The target is a TetR-like C-terminal domain-containing protein from an unclassified Paenibacillus.

Target sequence: MFVNKEGLAQQLYLEGCKLLAKRLEEVPPSSDFLQHLLDLGEAFWQFAQDYTSYYKLMFGGAFAEFKPDAESMQGTKTAIHRLLILISTAQKQGQISGQKETETLVSTIWASLRGVIHLHMGGFLGDVKAAHNVYKQTMNLMSQSLFAVFKPDRGADRG

Starting minibinder sequence: SKRRIRRRLREMSEEVDRAMRRVQRALAAVGDGEDDRERKHAWRELMIKLVAAAFQIDDADRRLERGLPDADAAVRRAADSHHEALVEADRLLR

Every structure and binding effect described here is computed, not measured.

## Candidate 1

For R21->S with A52->V, the predicted binding verdict is neutral. In binder helix 1, R21 rests against target V3, whereas serine only grazes M1 and V3. In helix 2, V52 keeps alanine's contact with target F63 and adds A62, to no evident benefit. The starting design remains the parent.

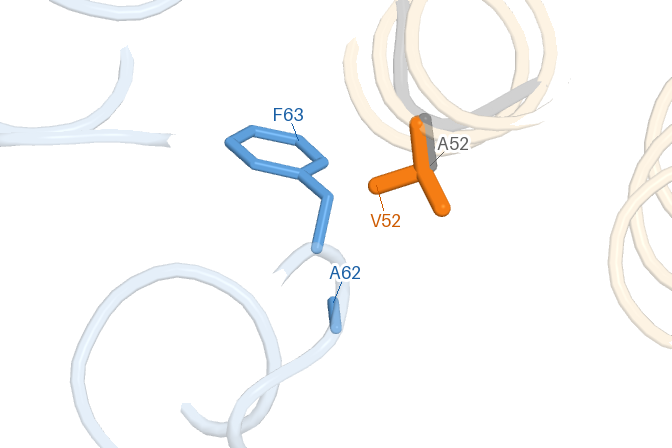
A52->V beside target A62 and F63, with the old side chain gray, the new one orange and target residues blue. The close-ups each come from a single predicted structure, whose polar contacts are dashed; some don't hold up in repeat predictions, and the text doesn't count them.

## Candidate 2

In predicted binding, the I48->L, F55->E variant is severely impaired. In helix 2, L48 trades target F63 for L57. Binder F55 lies against target K5, E6, A9, F63 and F66, but glutamate retains only F63, and binder Q56 loses its hydrogen bond to the target backbone. Losing the ring is a plausible cause, though neither mutation is isolated.

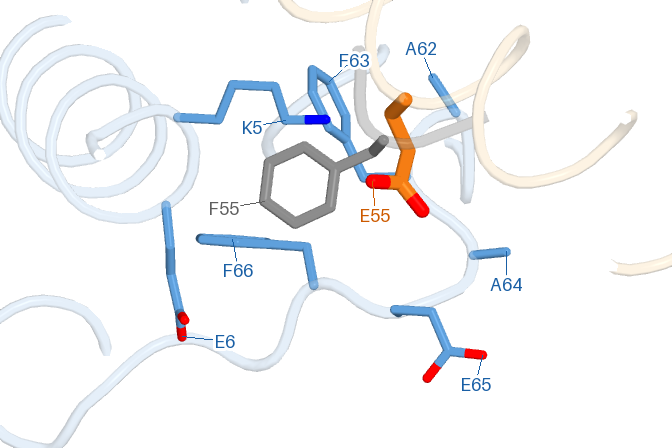
F55->E among target K5, E6, F63 and F66.

## Candidate 3

Versus the parent, the M47->L, A52->R variant is predicted to be the stronger binder. In helix 2, L47 meets target L8 and L12 as methionine does, perhaps fitting these leucines more snugly. R52 keeps target F63 but brings its positive charge near K56, and binder Q24 gains contact with target L8. Both mutations carry forward.

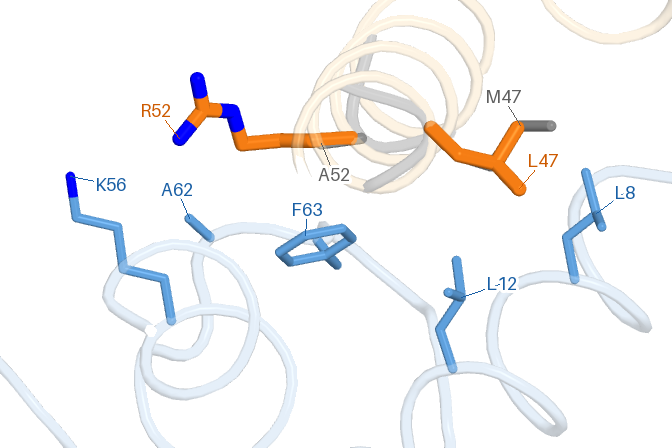
M47->L and A52->R with target L8, L12, K56 and F63.

## Candidate 4

Modeled here are R21->S and F55->Y, which appear to leave binding about the same. Serine gives up contact with target F2. Tyrosine keeps most of phenylalanine's target neighbors, exchanging E6 for E65, which suggests that either aromatic ring suits this site. The parent stays.

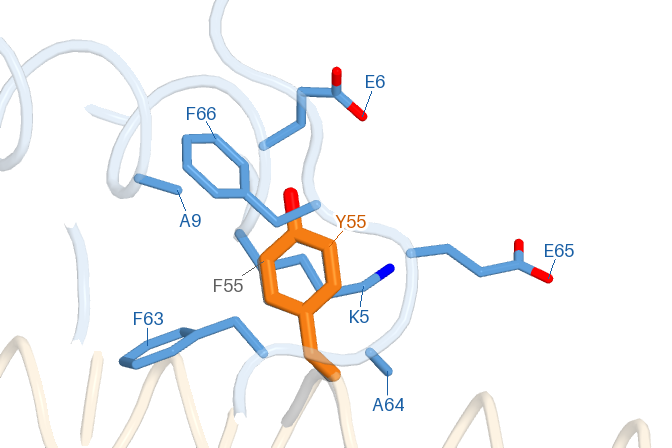
F55->Y among target K5, A9, F63, E65 and F66.

## Candidate 5

Following Q24->V and R44->K, the target is expected to be bound about as well as by the parent. In helix 1, valine loses target F2 and a hydrogen bond to the V3 backbone, and only brushes L8. In helix 2, lysine preserves the salt bridge to target E15 and contact with Y54, apparently standing in for arginine. Neither is kept.

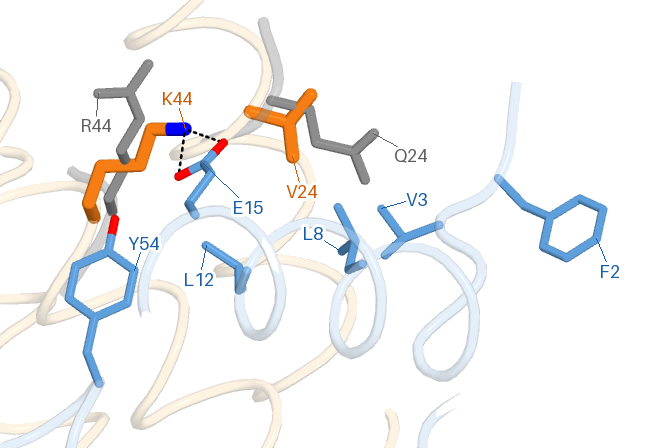
Q24->V and R44->K with target F2, V3, L8, E15 and Y54.

## Candidate 6

I48->Y with R52->W is predicted to make the binder neither tighter nor looser. Y48 keeps target S53 and F63 but loses L12 and Y54. W52 removes the charge near target K56 and covers A62 and F63. Gains and losses may cancel, and the parent stays.

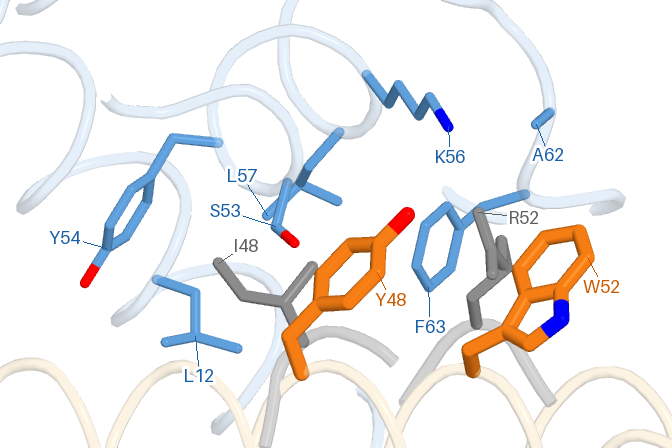
I48->Y and R52->W near target L12, S53, Y54, K56 and F63.

## Candidate 7

Looking at R25->E with R52->A, the computed binding verdict is neutral. Position 25, in helix 1, touches target F2 with either charge. A52 keeps target F63 without placing a charge beside K56. This reversion hints that L47 accounts for candidate 3's gain, although E25 clouds the comparison. The parent retains R25 and R52.

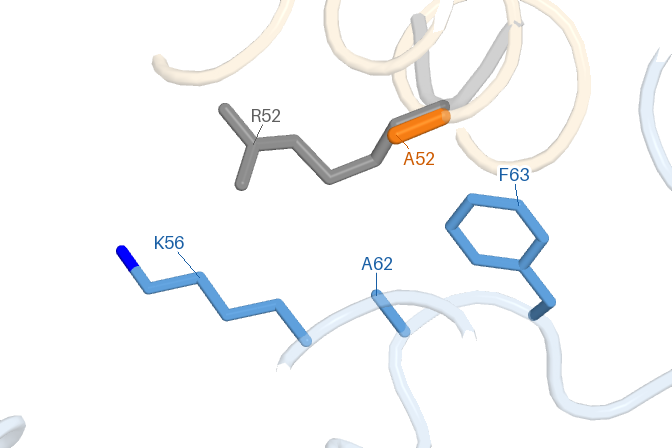
R52->A beside target K56, A62 and F63.

## Candidate 8

Binding-wise, the D17->Q, E45->M variant is predicted to be improved. Position 17, in helix 1, has no lasting target contact either way. In helix 2, E45 hydrogen-bonds to target S53; methionine bonds to it through the backbone and lies against Y51, S53 and Y54. A flexible nonpolar chain plausibly suits these tyrosines, though its effect is not isolated.

Binder E38 and H41 also gain hydrogen bonds to target Y51 and Y54, respectively, and H41 reaches target L19, while helix 1 loses contacts with F2 and L8. This becomes the parent.

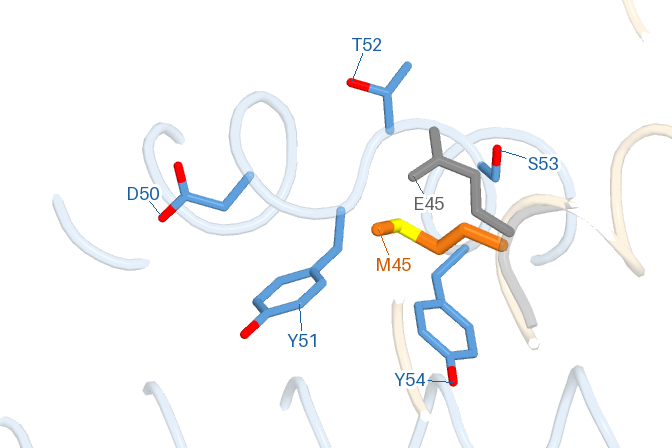
E45->M beside target Y51, S53 and Y54.

## Candidate 9

Against the parent, the R44->E, I48->T variant is predicted to be a far weaker binder. It cannot be placed reliably on the target, so its contacts are unknown. From the parent's geometry, glutamate would presumably repel target E15, and threonine would underfill the hydrophobic patch of L12, Y54, L57 and F63.

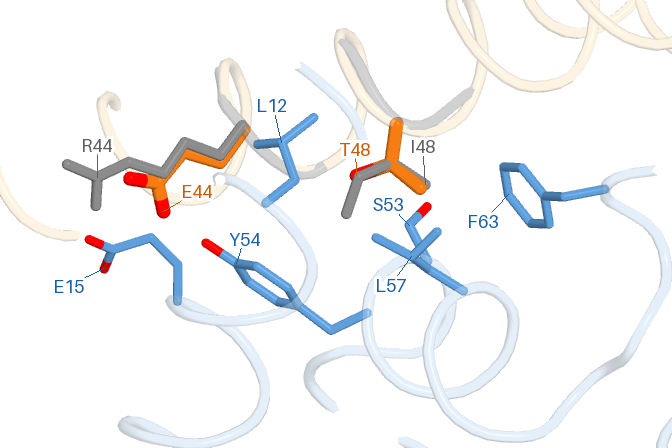
R44->E and I48->T laid onto the parent's pose, near target L12, E15, Y54, L57 and F63.

## Candidate 10

The model here carries R44->K and R52->S, which appear to impair binding. K44 keeps the salt bridge to target E15 but loses L12, while S52 still touches F63. Binder E38 loses its hydrogen bond to target Y51, though other contacts form. Since K44 and a small residue at 52 are each tolerated earlier, the cause is unclear.

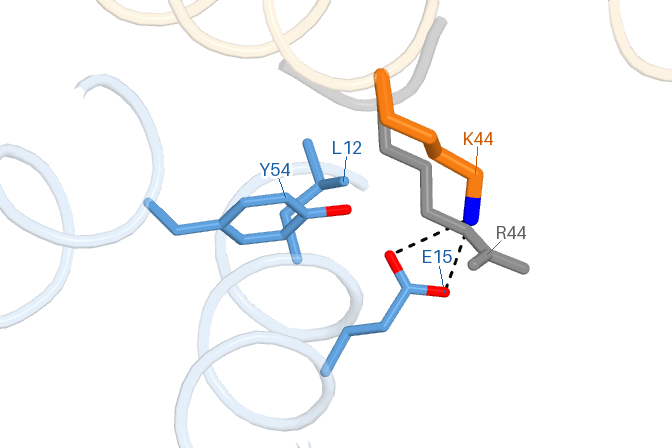
R44->K beside target L12, E15 and Y54.

## Candidate 11

After L47->W and I48->S, the target is expected to be bound far worse than by the parent. No trustworthy bound arrangement emerges. Tryptophan may crowd target L8 and L12, and serine may be too small and polar for isoleucine's site.

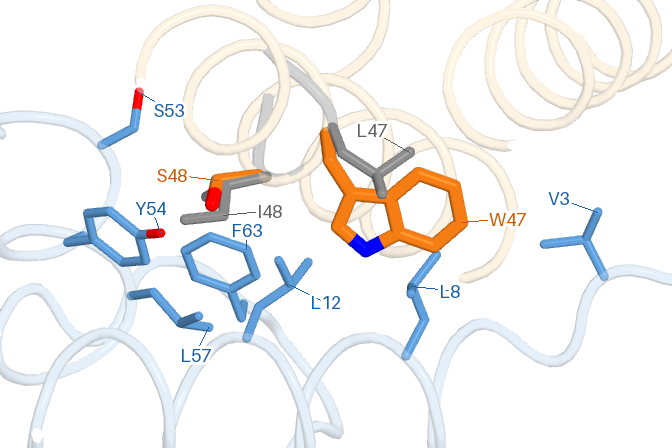
L47->W and I48->S laid onto the parent's pose, near target L8, L12, Y54 and F63.

## Candidate 12

R21->D with Q56->R is predicted to make a looser binder. Position 21 holds no steady contact either way, and R56, in helix 2, keeps glutamine's hydrogen bond to the target A62 backbone. Farther off, binder E38 and H41 lose their hydrogen bonds to the target tyrosines. Contacts at the mutated sites do not explain the decline.

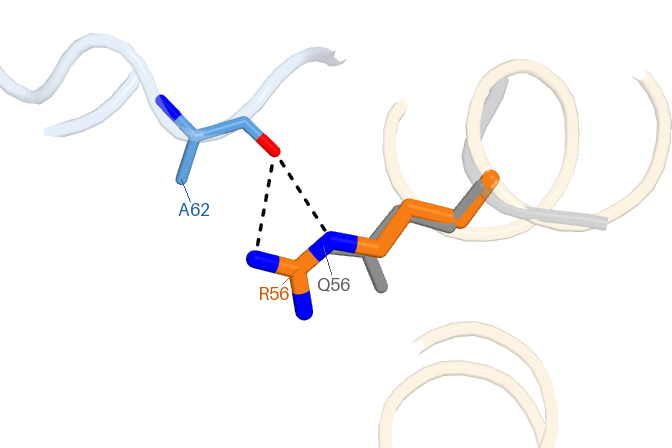
Q56->R beside target A62.

## Candidate 13

For R37->F with F55->L, the predicted binding verdict is strongly unfavorable. In helix 2, F37 removes a like charge near target K22 but finds no stable partner. L55 keeps target K5 and E6 but loses F63 and F66, and binder R62 loses its salt bridge to target E65. Alongside candidates 2 and 4, this suggests that position 55 needs an aromatic ring.

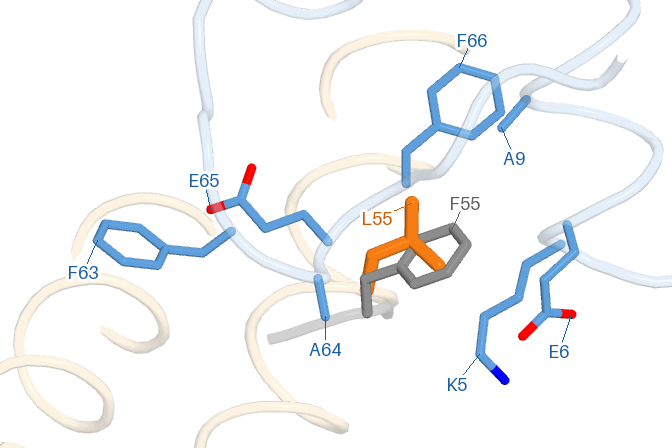
F55->L among target K5, E6, F63 and F66.

## Candidate 14

In computed binding, the E38->K, L47->Q variant is greatly impaired. In helix 2, K38 loses glutamate's hydrogen bond to target Y51, and polar Q47 only skims target L8 and L12. Binder H41 also loses target L19 and its hydrogen bond to Y54. Either mutation could contribute.

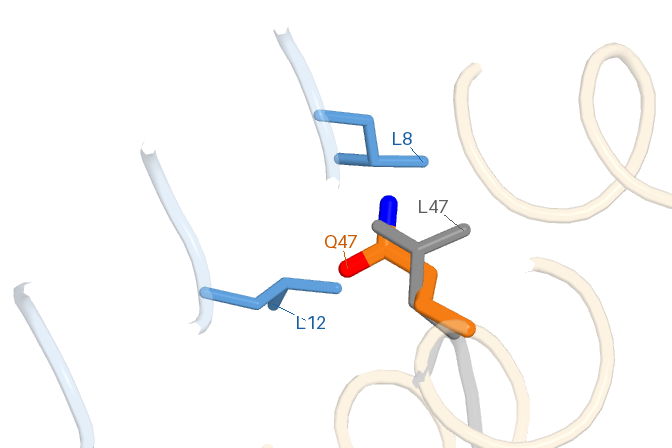
L47->Q beside target L8 and L12.

## Candidate 15

Compared with the parent, the R44->I, D59->I variant is predicted to be much the weaker binder. I44 retains target Y54 but loses L12 and the E15 salt bridge. Position 59, in helix 2, shifts from target A64 to E65. Losing the positive charge at 44 is a likely cause, consistent with candidate 9.

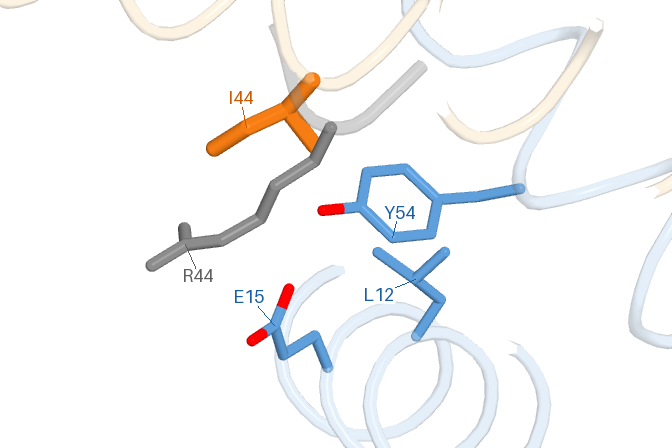
R44->I beside target L12, E15 and Y54.

## Candidate 16

Modeled in this case are H41->L and R52->L, which appear to weaken binding. Histidine touches target L19, Y51 and Y54 and hydrogen-bonds to Y54; leucine keeps only Y51. L52 still meets target F63, so the loss at 41, in helix 2, seems the likelier explanation. The parent stays.

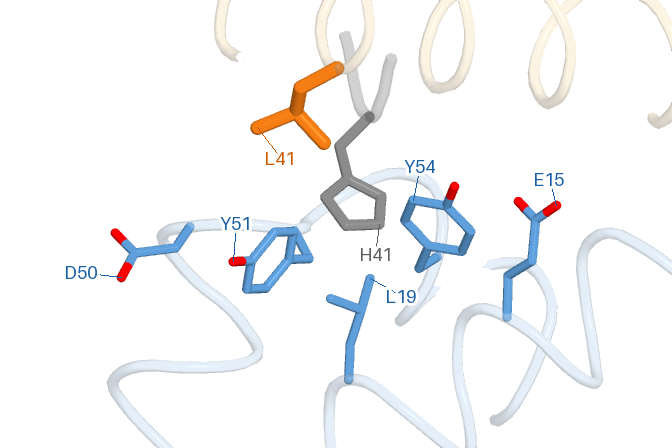
H41->L near target L19, Y51 and Y54.

## Final design

Candidate 8 is the best design, carrying D17->Q, E45->M, M47->L and A52->R. It is predicted to bind far better than the start, with a confidently modeled interface.

Final sequence: SKRRIRRRLREMSEEVQRAMRRVQRALAAVGDGEDDRERKHAWRMLLIKLVRAAFQIDDADRRLERGLPDADAAVRRAADSHHEALVEADRLLR

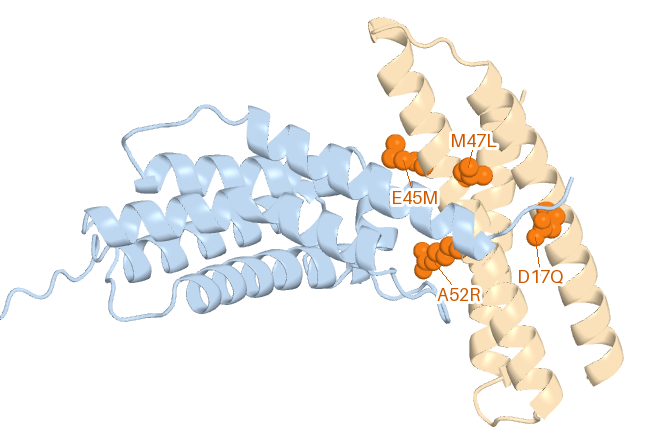
The final complex, with the target pale blue, the binder pale orange and side chains that differ from the start as orange spheres.

## What this target wants

The predictions favor an interface carried by binder helix 2, although paired mutations make each position's role an inference. Its center is hydrophobic: leucine at 47 against target L8 and L12, a bulky residue such as isoleucine at 48, valine at 51, and phenylalanine or tyrosine at 55 reaching target F63 and F66.

Around target Y51 and Y54, they favor binder M45 for packing and E38 and H41 for hydrogen bonds. Position 44 needs a positive charge for target E15, with arginine the safer choice. Binder D58 and R62 form salt bridges to target K5 and E65 but are never varied. Position 52 and helix 1 appear more permissive.

The predictions argue against a neutral or acidic residue at 44, a polar or very large one at 47, a small polar one at 48, and losing the ring at 41 or 55.